# Antibody variants against a bacterial nucleotidyl transferase domain protein

The target was a bacterial polymerase nucleotidyl transferase domain-containing protein, or possibly one domain of it. The site was a largely helical surface combining aromatic, polar and charged side chains. All structures and binding outcomes described here were calculated, and none was measured.

Target sequence: MKIPQEKLSQLCQHWHIHKLSLFGSVLRDDFTADSDIDLLVEFELGFTPSFFKLHQIQEELSQLFDGRTIDLVTIKSLNHHIRERVLATAEVCYVAER

Starting antibody Fv: VH: QVQLQESGPGLVKPSETLSLTCTVSGFSDSHYFYHWVRQAPGKGLEWLGVINVLGNAEYNTPFTSRLTISVDTSKNQFSLKLSSVTAADTAVYYCARNDRATNMHWGQGTLVTVSS VL: EIVLTQSPDFQSVTPKEKVTITCRASQSVSSRLHWYQQKPDQSPKLLIKHATTLVSGIPSRFSGSGSGTDFTLTINSLEAEDAATYYCQQTQDLPVTFGQGTKLEIK

Modelled complex:
Amino acid sequence: MKIPQEKLSQLCQHWHIHKLSLFGSVLRDDFTADSDIDLLVEFELGFTPSFFKLHQIQEELSQLFDGRTIDLVTIKSLNHHIRERVLATAEVCYVAER
Amino acid sequence: QVQLQESGPGLVKPSETLSLTCTVSGFSDSHYFYHWVRQAPGKGLEWLGVINVLGNAEYNTPFTSRLTISVDTSKNQFSLKLSSVTAADTAVYYCARNDRATNMHWGQGTLVTVSS
Amino acid sequence: EIVLTQSPDFQSVTPKEKVTITCRASQSVSSRLHWYQQKPDQSPKLLIKHATTLVSGIPSRFSGSGSGTDFTLTINSLEAEDAATYYCQQTQDLPVTFGQGTKLEIK
């Protein structure tokens, strides 16, 4: 599946996203049409949204991923036992220019 | 199919605390949102607030000083406490849940009357 | 806070006719505008989400249109069971707000 990079960049700029990365089953052989798409999000300093706004971002990302279910997580919400592994293996799909 | 059911006293005295519980058929996803909405007799819908299973809550501005929403995942419940009630708080109270696809599921509502 | 104003407040309509209800937002809500139906003594029922998306199980005679500030709910061939009060709701900003409602009766 192909993500419209221009639309992704516009979405990320609007929400003040610094970096967005794929992780979890989407990067493995056990990924299916029914699997959630796990996205790790990092926001620009001072722009971390409430849980209500995180849900809005998740809905918008779902539209870009052909309506698939998105599990949008922040670094802080990651289980600390897996955080280092996720950060090391995640594949960046957007990063903001400095 | 998620099911939601409001419970609590139907009559509350002025100046006391209105306390309601919503029993949900299950808490499965930390990204689902659980809402309280009320409707005064013959009036429109008024959103009170929302909570997630992690206990993060947001409240409608007029209620921030007297409304508390809480969650107890071990009992599959979330709750509303509204302090210092008056007759203006008489309404049908609904609990509701939205899923990730913005589908909304409502309880059947419970009438709470504030009267001496 | 975003105010939603519906038009009309009340409408009496003959079965099989087309019905249009409008909702105007005091500022842009993008596409985060949803339509509910509420029958007497029942909880609200979601019909249309995100301005135009028909919820599964809702009859295809219902449709929604618009974006930004001006939105429309359309019932293409009114059925007797459609007598209800209809509300628009925005979820763009907190607090979540609803329109004042449009009561629809059958002649």

Residues are numbered sequentially along each chain. At the start, the heavy chain covered target F51, the light chain hydrogen-bonded to target Q56, and both reached target F52 and E59. Each round applied one or two swaps to the incumbent, the best design so far, and was judged against it.

## Round 1: light-chain R32F and L94P

With light-chain R32F in CDR-L1 and L94P in CDR-L3, predicted binding was far weaker. The arginine had formed salt bridges with target E59 and E60 and a hydrogen bond to the backbone of target Q56, while the leucine had rested against target F52. The variant could not be placed reliably on the target, and this round did not separate the two swaps. Neither was kept.

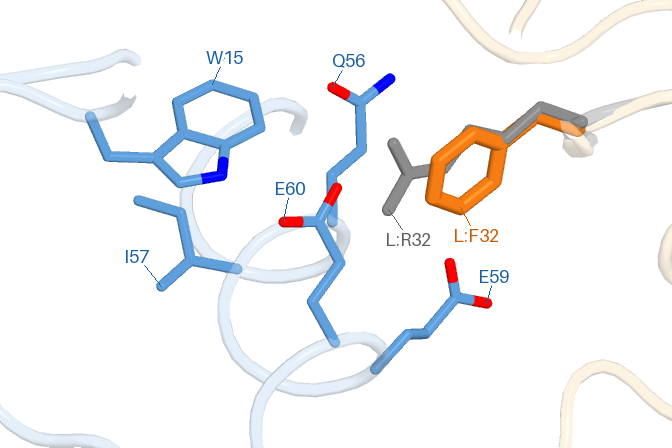
Light-chain R32F laid onto the earlier design's pose, with the old side chain gray, the new one orange, and target Q56, E59 and E60 blue. These views use one predicted model apiece and draw its polar contacts as dashes; the text follows the consensus of the predictions, so the two can differ.

## Round 2: heavy-chain E58A and R100L

Heavy-chain E58A in CDR-H2 and R100L in CDR-H3 improved the modelled interface, and both were carried forward. Alanine retained the glutamate's contact with target F51. Where the arginine had leaned on target T69, leucine lay against target H55, Q58 and E59 on the helix. Heavy-chain H31 also gained contact with target T69, while heavy-chain N52 left target F51. Better packing along the helix may explain the gain, although either swap could have contributed.

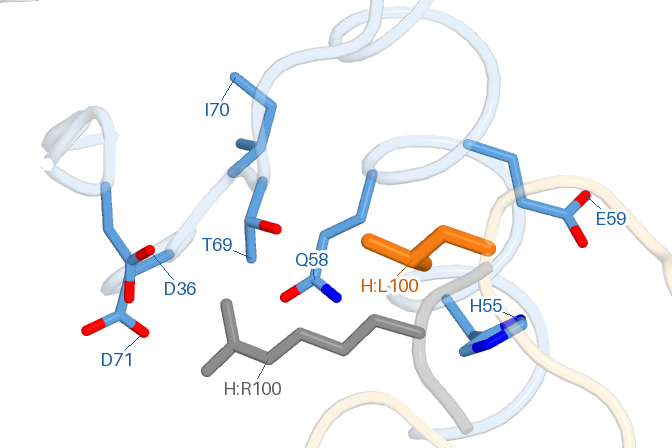
Heavy-chain R100L with target H55, Q58, E59 and T69.

## Round 3: light-chain R32F

Made alone, light-chain R32F was expected to hurt binding severely and was discarded. No dependable bound arrangement emerged, even with light-chain L94 intact. Phenylalanine has neither a positive charge for target E59 and E60 nor a side-chain donor for the backbone of target Q56, which probably accounts for the loss.

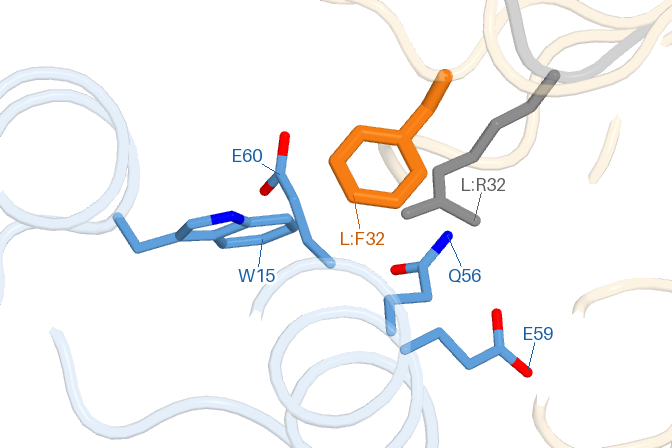
Light-chain R32F beside target W15, Q56, E59 and E60.

## Round 4: heavy-chain F33T and L100H

Pairing heavy-chain F33T in CDR-H1 with L100H left predicted binding about the same, so the incumbent stayed. The small threonine kept contact with target H55 but lost target F51 and F52. Histidine exchanged the leucine's helix packing for hydrogen bonds to target T69 and the backbone of target G67.

Elsewhere, heavy-chain N52 regained target F51, heavy-chain N98 hydrogen-bonded to target E59, and heavy-chain D29 approached the similarly charged target D71. These gains and losses may have cancelled.

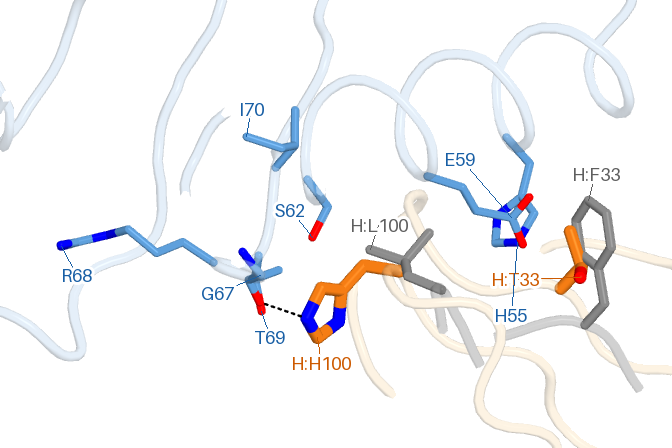
Heavy-chain L100H and F33T with target H55, E59, G67 and T69.

## Round 5: heavy-chain H31N and T102G

The variant with heavy-chain H31N in CDR-H1 and T102G in CDR-H3 was predicted to bind better and became the incumbent. Histidine had touched target T69 and D71 and hydrogen-bonded with target H55 and I70. Asparagine instead sat against target Q58 and hydrogen-bonded to it, a natural pairing for two amides. Glycine gave up the threonine's hydrogen bond to target E59 and only grazed that residue. Its flexibility may have helped the loop settle, but neither swap was tested alone.

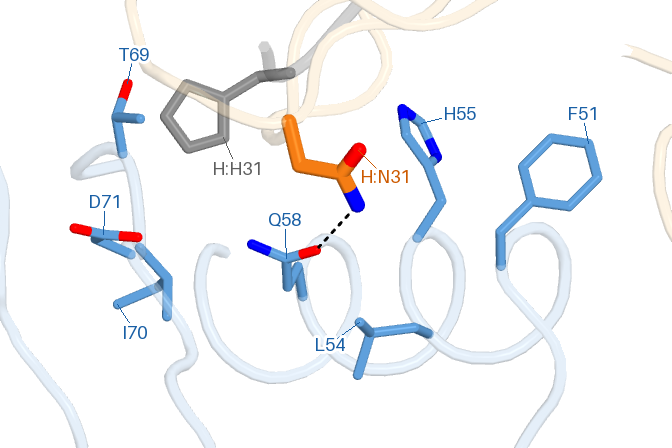
Heavy-chain H31N among target H55, Q58, T69, I70 and D71.

## Round 6: heavy-chain D99Y

Heavy-chain D99Y in CDR-H3 made predicted binding much weaker and was dropped. The aspartate had only brushed target H55 and E59, and the variant's placement was uncertain, so the contacts did not explain the result. Aspartate may have supported the shape of the loop.

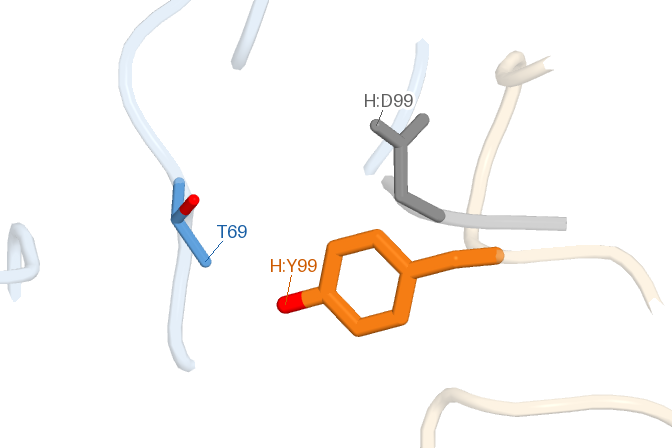
Heavy-chain D99Y shown with target T69.

## Round 7: heavy-chain N56Y and light-chain T91E

After heavy-chain N56Y in CDR-H2 and light-chain T91E in CDR-L3, the modelled interface deteriorated sharply, and the incumbent stood. Tyrosine met target F51 as asparagine had. Glutamate kept the backbone hydrogen bond to target Q56 and added one through its side chain, but brought a negative charge near target E59. Repulsion plausibly outweighed the new bond, though a cost from the bulkier tyrosine could not be excluded.

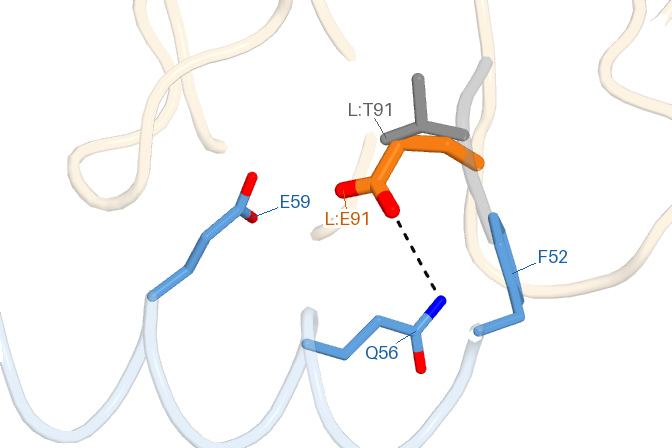
Light-chain T91E with target F52, Q56 and E59.

## Round 8: heavy-chain A58T and light-chain Q92T

Together, heavy-chain A58T and light-chain Q92T in CDR-L3 were expected to hurt, and neither was retained. Heavy-chain T58 still touched target F51, and the backbone of light-chain T92 still hydrogen-bonded to target K53 and Q56. The unchanged contacts offered no explanation for the decline.

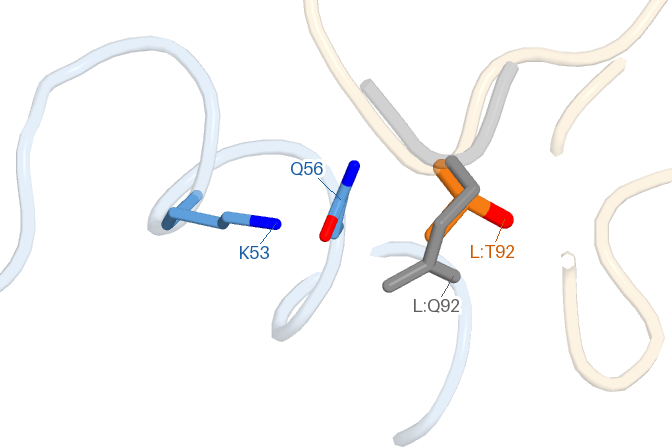
Light-chain Q92T beside target K53 and Q56.

## Round 9: heavy-chain Y32W and D99S

Combining heavy-chain Y32W in CDR-H1 with D99S gave a design predicted to bind far worse, which was set aside. Both original residues had made only marginal contact, the tyrosine with target H55 and T69 and the aspartate with target H55 and E59. The variant had no reliable binding geometry. A structural role for the aspartate would fit both this result and round 6, but the larger tryptophan could also have been responsible.

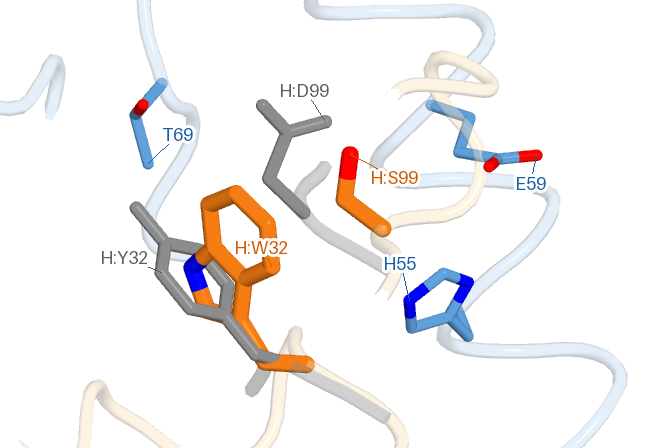
Heavy-chain Y32W and D99S laid onto the earlier design's pose, with target H55, E59 and T69.

## Round 10: heavy-chain N31D

The single swap heavy-chain N31D weakened predicted binding greatly, so asparagine stayed. The hydrogen bond and packing with target Q58 gave way to a bond from the aspartate's backbone to target H55. Because the two side chains are nearly the same size, the likely cause was chemical: aspartate lacks the amide's hydrogen-bond donor and carries a charge that is costly to bury.

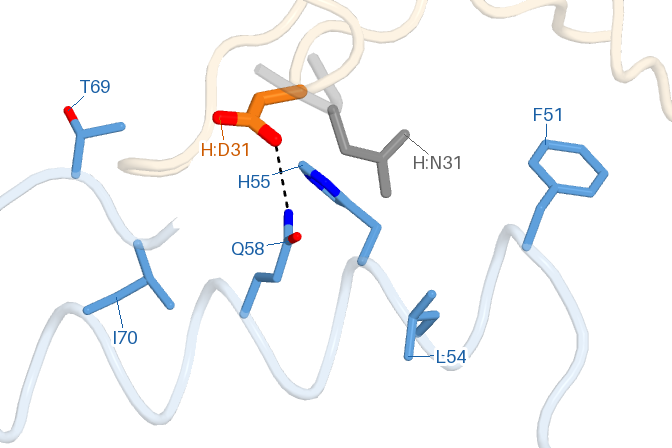
Heavy-chain N31D with target H55, Q58, T69 and I70.

## Round 11: heavy-chain L100R

Heavy-chain L100R restored the starting residue, and the modelled interface deteriorated. In the incumbent, leucine lay against target H55, Q58 and T69, whereas arginine reached only T69. This isolated comparison supported a contribution from leucine in round 2, probably through its compact, nonpolar fit against the helix. Leucine was retained.

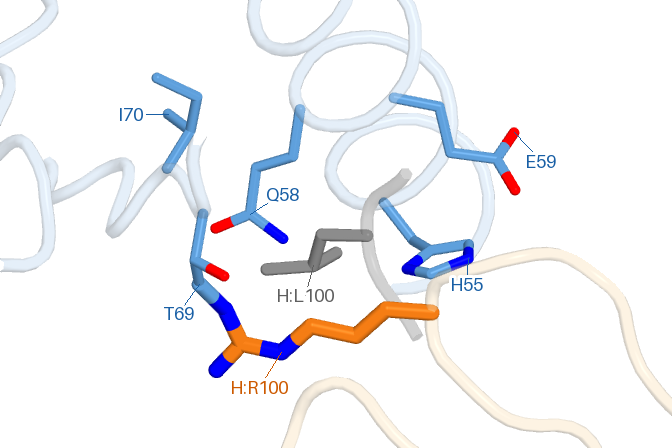
Heavy-chain L100R near target H55, Q58, E59 and T69.

## Round 12: light-chain D93Y

Light-chain D93Y in CDR-L3 made little difference to predicted binding and was not adopted. A salt bridge with target K53 was replaced by a glancing contact with target F52. That bridge apparently added little, as can happen when water competes for the charged groups.

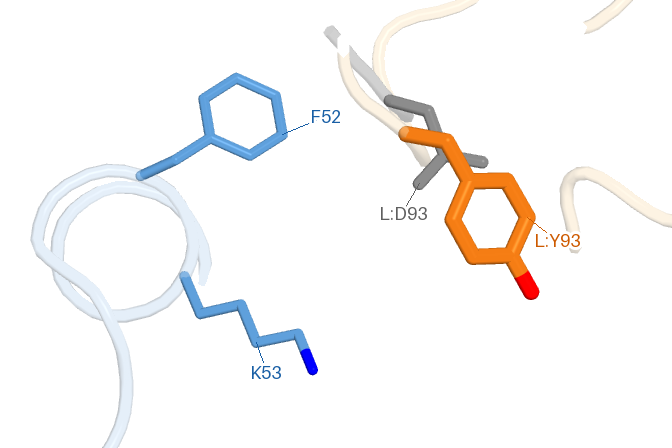
Light-chain D93Y with target F52 and K53.

## Round 13: light-chain R32Q

With light-chain R32Q, the antibody was predicted to bind much worse, leaving the incumbent in place. As with phenylalanine, the bound position could not be established. Glutamine can donate hydrogen bonds but is shorter than arginine and neutral. Polarity alone therefore seemed insufficient without the reach and charge to pair with target E59 and E60.

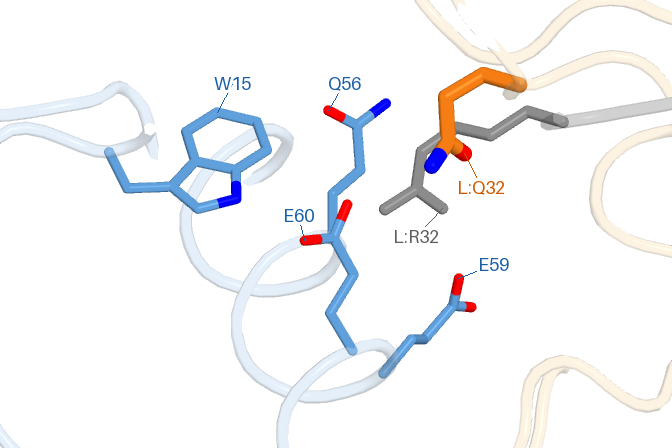
Light-chain R32Q beside target W15, Q56, E59 and E60.

## Round 14: heavy-chain N31Q and A58Y

Heavy-chain N31Q and A58Y led to weaker predicted binding, and both were dropped. Glutamine, like aspartate before it, lost target Q58 and bonded through its backbone to target H55. Tyrosine preserved the alanine's contact with target F51. The longer amide may have fitted poorly, although its effect could not be separated from the tyrosine's.

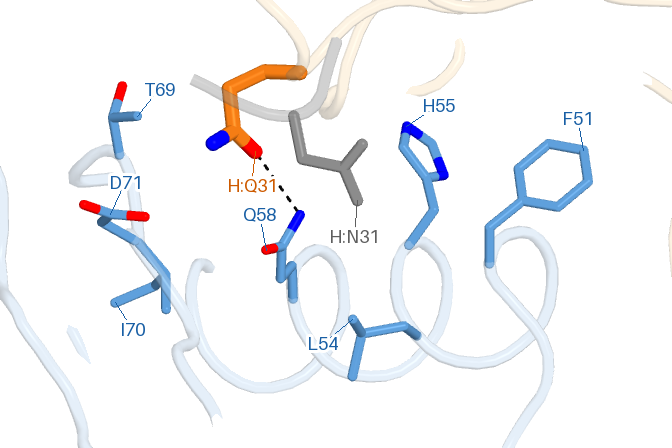
Heavy-chain N31Q among target H55, Q58, T69 and D71.

## Round 15: heavy-chain F33L

Heavy-chain F33L improved the modelled interface by a wide margin and was kept. Leucine contacted target F51, F52 and H55, just as phenylalanine had, and heavy-chain N52 returned to target F51. Such similar contacts did not fully explain the size of the gain. Leucine may have fitted among the target's rings more easily than a rigid phenyl group, while retaining the hydrophobic reach that threonine lacked in round 4.

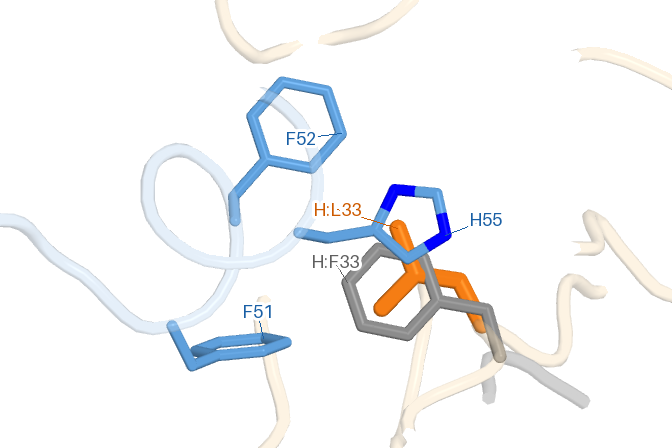
Heavy-chain F33L with target F51, F52 and H55.

## The best design

The best design carried heavy-chain H31N, F33L, E58A, R100L and T102G with an unchanged light chain. It was predicted to bind far better than the start, and its interface was modelled with confidence.

Final sequences: VH: QVQLQESGPGLVKPSETLSLTCTVSGFSDSNYLYHWVRQAPGKGLEWLGVINVLGNAAYNTPFTSRLTISVDTSKNQFSLKLSSVTAADTAVYYCARNDLAGNMHWGQGTLVTVSS VL: EIVLTQSPDFQSVTPKEKVTITCRASQSVSSRLHWYQQKPDQSPKLLIKHATTLVSGIPSRFSGSGSGTDFTLTINSLEAEDAATYYCQQTQDLPVTFGQGTKLEIK

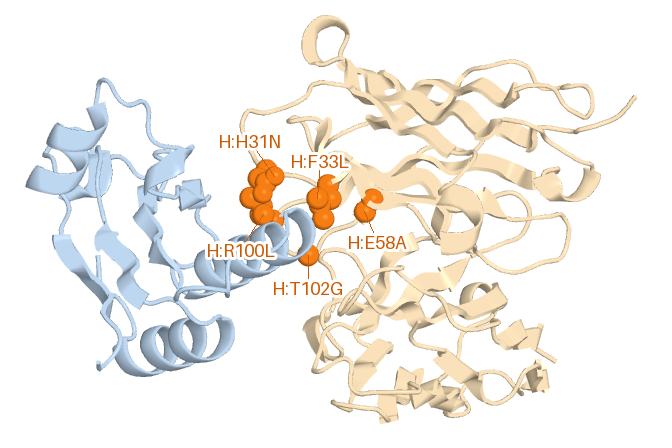
The whole final complex, with the target pale blue, the binder pale orange, and side chains that differ from the start as orange spheres.

## What the target wants from a binder

The predictions favored a long, positive side chain facing target E59 and E60, supplied by light-chain R32. Along the helix they favored medium-sized aliphatic residues, with heavy-chain L33 against target F51, F52 and H55, and heavy-chain L100 against target H55 and Q58. A short, neutral amide, heavy-chain N31, suited target Q58.

Around these positions, heavy-chain V50, N52, N56 and A58 covered target F51, and light-chain L94 met target F52. The backbones of light-chain T91 and Q92 hydrogen-bonded to target Q56, while light-chain H50 and the backbone of heavy-chain G102 bonded to target E59. Heavy-chain D99, whose backbone bonded to target H55 in the final model, appeared best left alone.

The predictions argued against neutral replacements for light-chain R32, an acid at heavy-chain position 31, arginine at heavy-chain position 100 and, less certainly, added negative charge near target E59.